A nanobody for a bacterial thioesterase

How does a protein grip a surface where leucines lie among lysines, polar amides and a glutamate? Burying the hydrocarbon is favorable, but burying its neighbors costs them their water. That is the problem posed by the helices and loops of this site on our target, a bacterial thioesterase.

Here is the target: MFNSKVTIKSLNKLRNNMVGHVGIEFLEVSEGFIKASMPVDERTTQPFGLLHGGASVVLAETLCSVGALLHIDQEDQVAVGQEINANHIKSVKNGLVYGEAKAIHMGKKTHVWETRIVDEENQLICISRMTVAIITKKK

And here is the starting nanobody: QVQLQESGGGLVQAGGSLRLSCAASGSTSSIVSMGWYRQAPGKQRELVAVIVLRMINYADSVKGRFTISRDNAKNTVYLQMDSLRPEDTAVYYCNALTSDKPPIDYWGQGTQVTVSS

Folding the sequences together gives this model.
Amino acid sequence: MFNSKVTIKSLNKLRNNMVGHVGIEFLEVSEGFIKASMPVDERTTQPFGLLHGGASVVLAETLCSVGALLHIDQEDQVAVGQEINANHIKSVKNGLVYGEAKAIHMGKKTHVWETRIVDEENQLICISRMTVAIITKKK
Amino acid sequence: QVQLQESGGGLVQAGGSLRLSCAASGSTSSIVSMGWYRQAPGKQRELVAVIVLRMINYADSVKGRFTISRDNAKNTVYLQMDSLRPEDTAVYYCNALTSDKPPIDYWGQGTQVTVSS
């Protein structure tokens, strides 16, 4: 069940952690969809000055984890990353990248989310899929 | 419309504790987040702690010392402040953000916290 009251303004209050450290900013949220930007700079580049593939995975992980959390009953359930994969398509050396995560499957025990990451020219940088385990909380 | 009533501020010695409370009334079903901000003299208001649904975030300066919690049945948010320092001296404001379009921030009147050395 999607919490339709959540706004990007509220989500962006939750960035005093890795999300904020790498400069991720939430841009859009709706049922089965979440979008954010991430800078390509000293926080997210690898030793040769290109966007670190791991930083792309942090963006994808963040979008899918938050997306899943917004679609469960947080009183009784938690969402835990189970598996993430990524294919890195194109290098980027500066500017912003944008991730869009879409729910492919939202079951009782698992979610599957797909993230597409593009550069400022809308060129595909990374395609990622994440399995999120939905676990019932114990007392 | 949302009304916020703060309580629990006061004067305390360094190392001491205080617990702030903020009760929300009015159109509370529209509230998306509640939290605490503070403003010291000559400084800008800063986020101290926030709850969005059940997700929580703290400012670095208060992590490990302050704990935010919420009683949904009472529409009340609390800030437990432990190991207080003189630099925590400020007016503390309760905030609620609603799901309106655009989202609306509601603020309490503020409660003074003064930590003496």

Every structure we discuss is a computer prediction, and every outcome is calculated from its interface rather than measured. Numbering runs sequentially along each chain, without an antibody scheme. Each candidate mutates the best nanobody so far, which we call the incumbent.

Candidate 1. Predicted binding by the R54H+N95R variant trails far behind that of the incumbent. In the starting nanobody, R54 in CDR2 lies against the target's Q74 and forms a salt bridge with its E75, while N95 in CDR3 hydrogen-bonds to target K13. The variant has no reliable pose. An arginine beside that lysine could be repelled, but we cannot separate the two mutations.

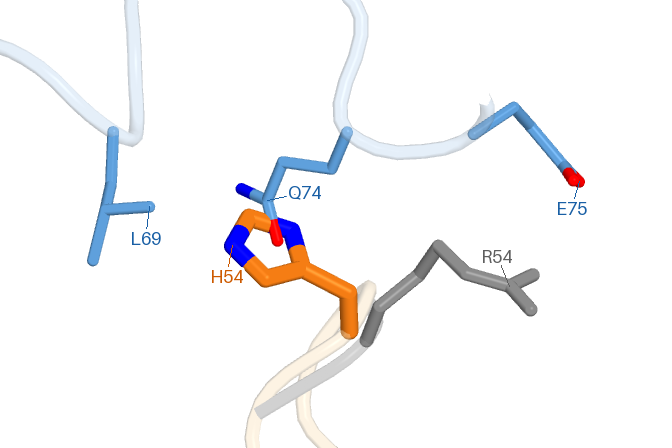
R54H, with the variant laid onto the earlier pose, showing the old side chain in gray, the new in orange, and target L69, Q74 and E75 in blue. Only one of the repeated predictions is pictured each time, with dashes for its possible hydrogen bonds; only those that persist from model to model count as bonds in the text.

Candidate 2. With R54G+D105E, the nanobody is expected to bind less strongly than the incumbent. The longer acid in CDR3 reaches target K13 as well as K9, and binder M55 picks up target L69. Glycine, however, gives up the contacts with target Q74 and E75, a loss that may outweigh those gains.

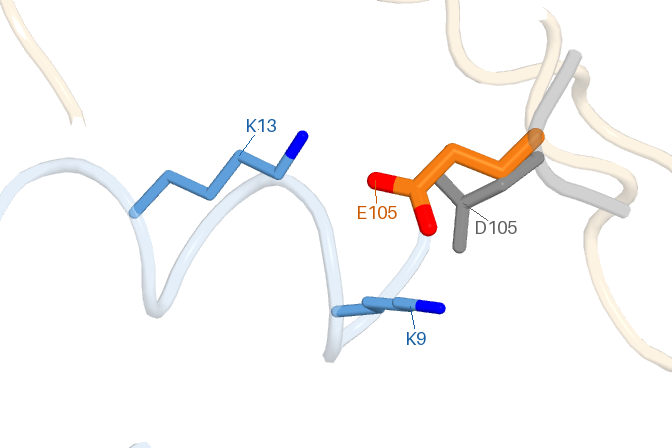
D105E beside target K9 and K13.

Candidate 3. Against the target, the R54K+N57Y form is modelled to perform much worse than the incumbent. N57 in CDR2 ordinarily hydrogen-bonds to the backbone of target R15 and N16. A bulky tyrosine is unlikely to reproduce that geometry, although with paired mutations and no dependable pose, this remains conjecture.

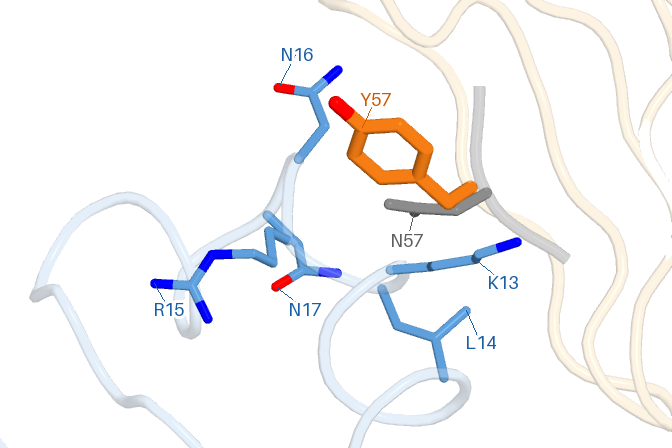
N57Y beside the target stretch from K13 to N17.

Candidate 4. The model suggests that V32F leaves affinity lower than before. This CDR1 valine rests on target K5 and V6. Phenylalanine keeps both and adds S10, but binder L53 loses its contact with target V6, so the ring may be crowding its neighbor.

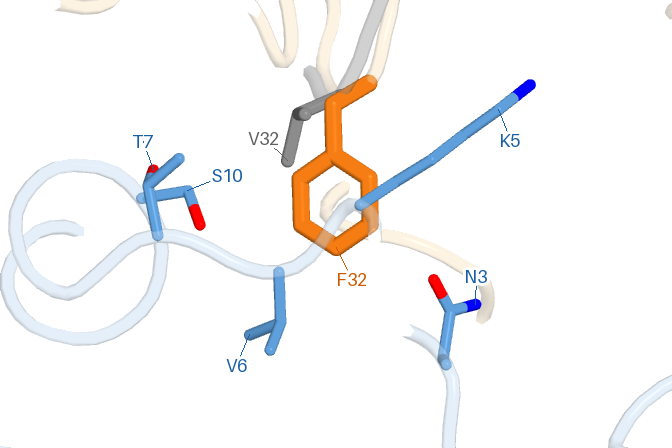
V32F among target K5, V6 and S10.

Candidate 5. Variant L53V is predicted to enhance affinity, and it becomes the incumbent. The shorter CDR2 side chain leaves target N3 and V6 for Q74, and the backbone of binder R54 gains a hydrogen bond to that same glutamine. Trimming the leucine seems to let the loop settle against this part of the site.

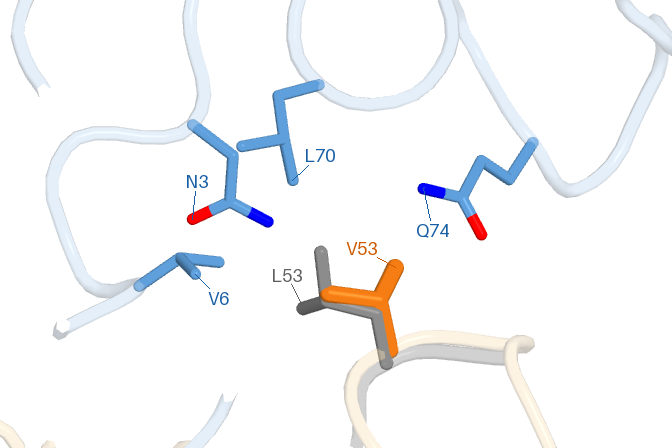
L53V with target N3, V6, L70 and Q74.

Candidate 6. For R54G against the incumbent, the computed outcome is negative for binding. The salt bridge to target E75 disappears, along with the packing and the backbone hydrogen bond at Q74. Glycine could in principle keep a backbone bond, so the side chain probably helps hold the loop in place.

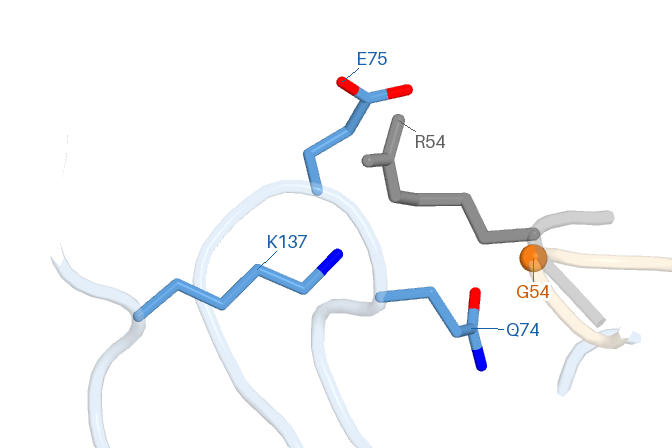
R54G near target Q74, E75 and K137.

Candidate 7. Predicted binding by the R54N variant resembles that of the incumbent, which stays. Asparagine preserves the contacts with target Q74, adds a hydrogen bond to its backbone, and trades the E75 salt bridge for a hydrogen bond. It also removes a positive charge near target K137. Apparently a neutral side chain can do this job.

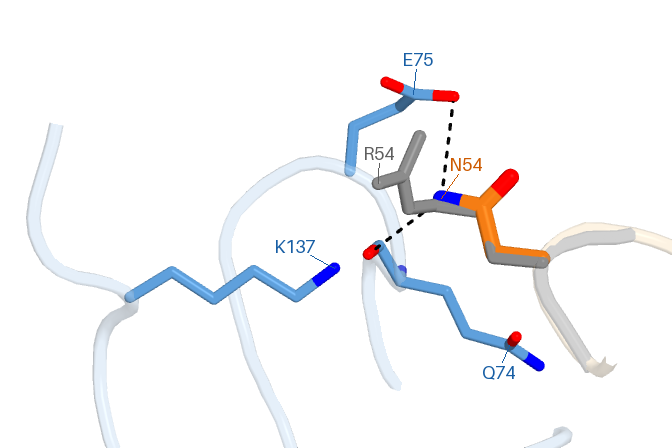
R54N near target Q74, E75 and K137.

Candidate 8. With M55L, the nanobody is expected to bind far less strongly than the incumbent. This CDR2 methionine leans on target L14, and leucine touches both L14 and L69, so the contacts do not explain the drop. Perhaps the patch suits a flexible, unbranched chain.

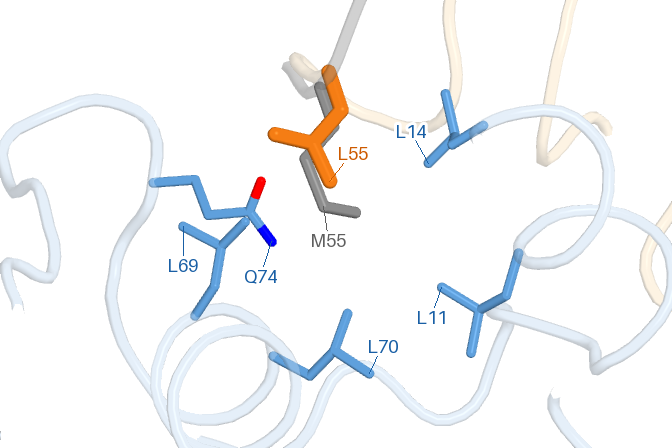
M55L among target L11, L14, L69 and L70.

Candidate 9. The V53L+R54G form performs worse than the incumbent in the prediction. The restored leucine recovers target N3 and V6 while still touching Q74, but glycine again makes no lasting contact. The broader packing does not appear to compensate for losing the arginine.

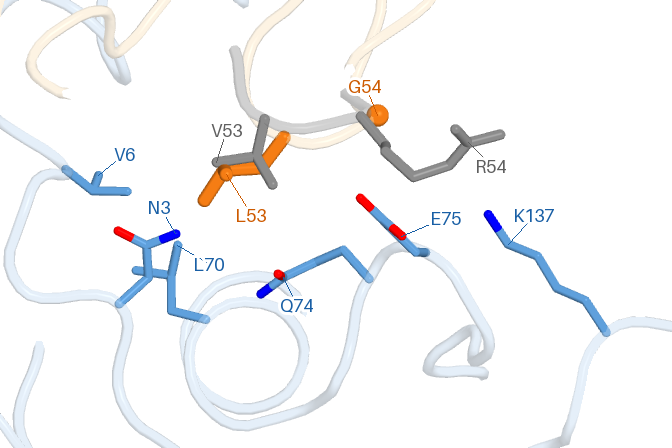
V53L+R54G with target N3, V6, Q74 and E75.

Candidate 10. The model suggests that M55V+I56Q leaves affinity much lower than before. Valine still meets target L14, while glutamine loses the isoleucine's glancing contact with it. Elsewhere, binder R54 loses its backbone bond to target Q74, and binder P103 comes off target K9. This fits a preference for methionine, though either mutation could be responsible.

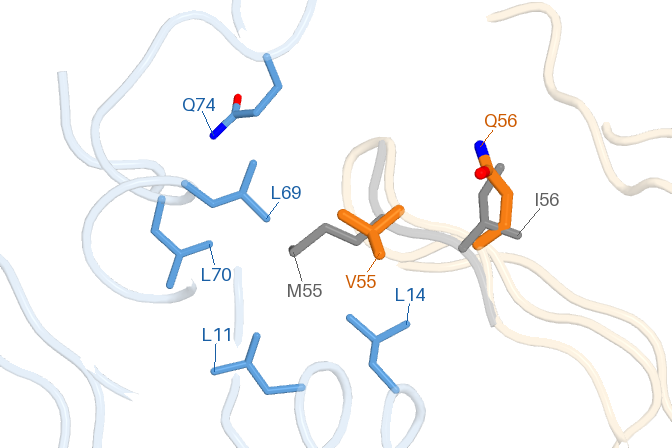
M55V+I56Q near target L11, L14, L69 and L70.

Candidate 11. Variant P103R is predicted to lower affinity sharply. The CDR3 proline sits against target T7 and K9, whereas arginine retains only T7. It plausibly loosens the loop while bringing a positive charge toward a lysine.

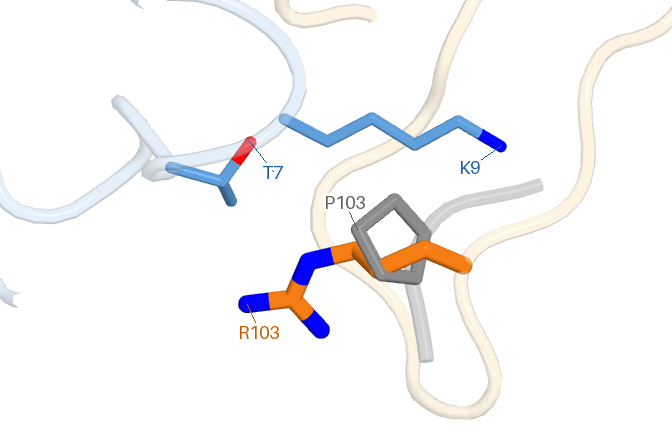
P103R beside target T7 and K9.

Candidate 12. For R54Y+L97E, the computed outcome is positive for binding, and both mutations enter the incumbent. Tyrosine keeps the backbone bond to target Q74 and lies against Q74 and E75, without a charge near K137. In CDR3, glutamate preserves leucine's packing on target K9 and S10, adding a hydrogen bond to T7 and a salt bridge to K13. That lysine also gains a hydrogen bond from binder S33 and loses a salt bridge that binder D105 had been making. Charge pairing is an attractive explanation, but neither mutation is tested alone.

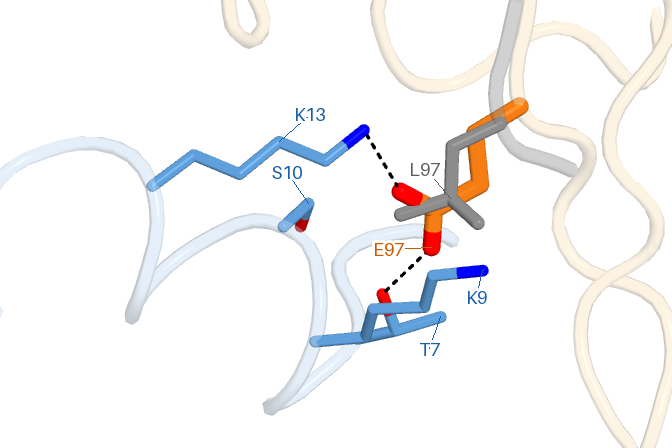
L97E among target T7, K9, S10 and K13.

Candidate 13. Predicted binding by the S29T+Y54D variant falls short of the incumbent's. Threonine in CDR1 maintains the backbone bond to target K5. Aspartate still touches target Q74 and finds a salt bridge with K137, but loses the backbone bond to Q74 and the contact with E75. An acid may be uncomfortable so near that glutamate.

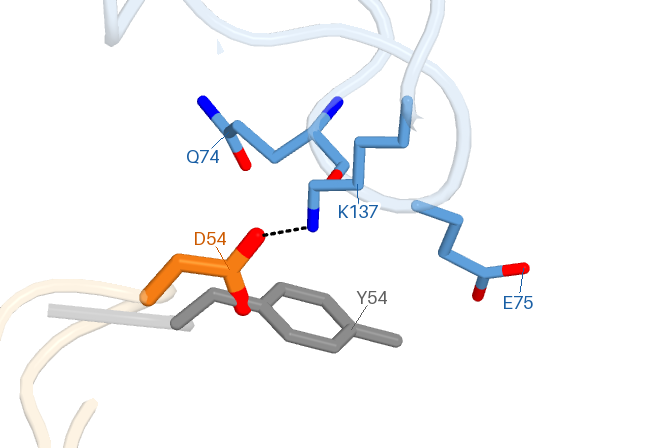
Y54D near target Q74, E75 and K137.

Candidate 14. With N57G+D105H, the nanobody is expected to bind far more weakly than the incumbent. Glycine forfeits the bonds to the backbone of target R15 and N16 and only grazes L14. Histidine reduces the salt bridge with target K9 to a hydrogen bond. The disturbance seems to spread: binder V53 and Y54 each lose an interaction with target Q74, and binder P103 leaves target T7.

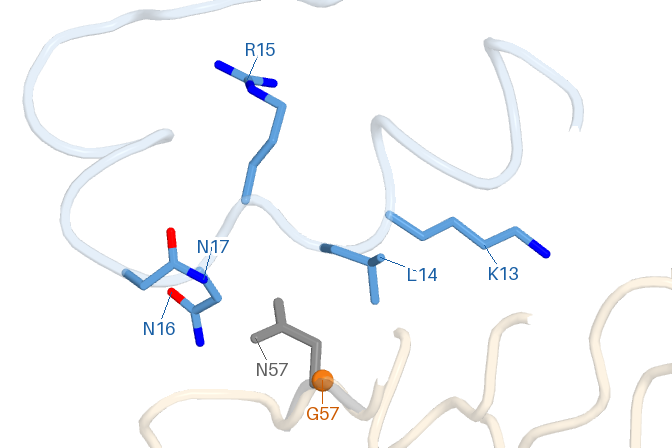
N57G beside target L14, R15 and N16.

Candidate 15. The I56T+P103E form is modelled to perform better than the incumbent, and replaces it. Threonine, like isoleucine, only brushes target L14, and glutamate exchanges proline's contact with target T7 for a faint one with K9. Any benefit therefore looks indirect. Binder E97 gains a salt bridge to target K9 and packing against K13, while losing its bond to T7, and binder Y37 replaces S33 as a hydrogen-bond partner of K13. Extra negative charge near the lysines may help, but we cannot credit either mutation alone.

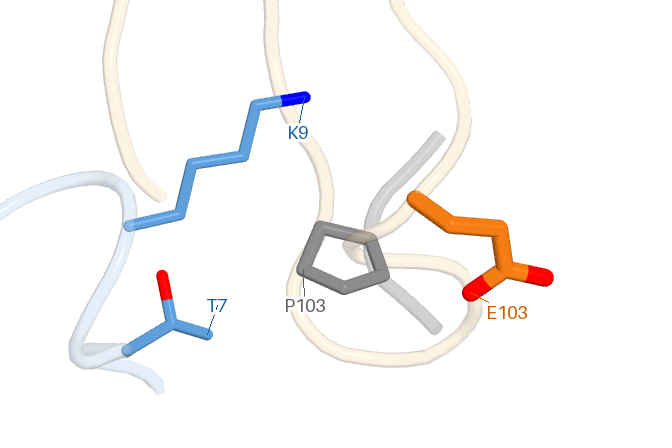
P103E beside target T7 and K9.

Candidate 16. The model suggests that Y54G+E97L leaves affinity lower than before. Glycine abandons target Q74 and E75, and leucine touches K9, S10 and K13 but cannot form the glutamate's salt bridges. New contacts, including binder V53 with target L70 and binder D105 with target K13, apparently do not make up the difference.

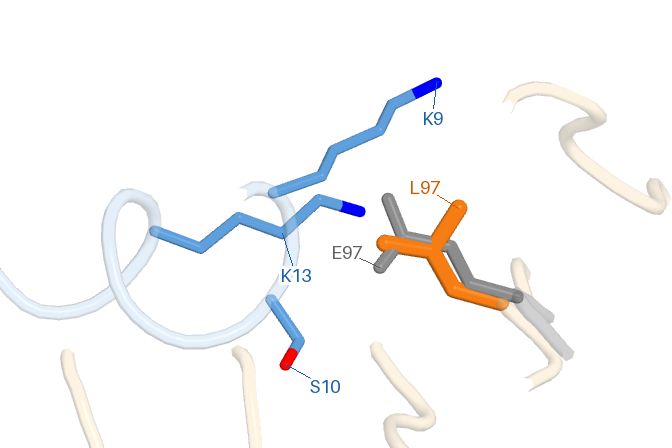
E97L among target K9, S10 and K13.

The best design overall is candidate 15, which carries L53V+R54Y+I56T+L97E+P103E. It is predicted to bind far better than the starting nanobody, and its interface is modelled with confidence.

Here is its sequence: QVQLQESGGGLVQAGGSLRLSCAASGSTSSIVSMGWYRQAPGKQRELVAVIVVYMTNYADSVKGRFTISRDNAKNTVYLQMDSLRPEDTAVYYCNAETSDKPEIDYWGQGTQVTVSS

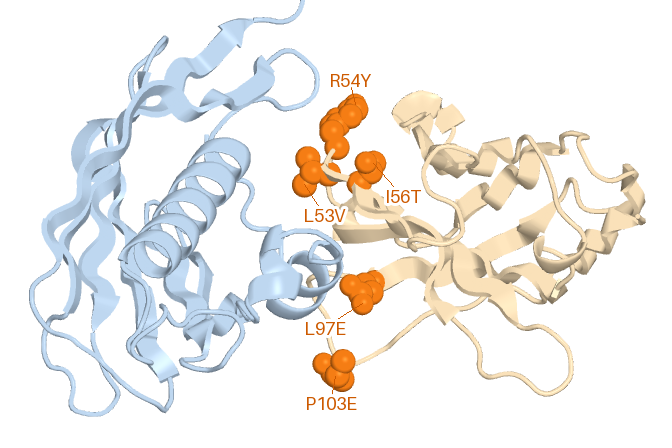
The final complex, with the target in pale blue, the nanobody in pale orange, and side chains that differ from the start as orange spheres.

So what does this target want? Around its K9 and K13, the predictions favor acids at binder positions 97 and 105, supported by hydrogen bonds from Y37 and N95. Nearby, position 103 accepts glutamate, at least alongside T56. At the target's L14 and L69, they favor methionine at 55, and beside the backbone of its R15 and N16, keeping asparagine at 57. At its Q74 and E75, they favor a compact valine at 53 and a residue at 54 that sustains the backbone hydrogen bond, as tyrosine, arginine and asparagine do.

The predictions argue against glycine at 54, phenylalanine at 32, leucine at 55 and arginine at 103. With less certainty, because the evidence comes from paired mutations, they also discourage aspartate at 54, valine at 55 and replacing N57 or N95.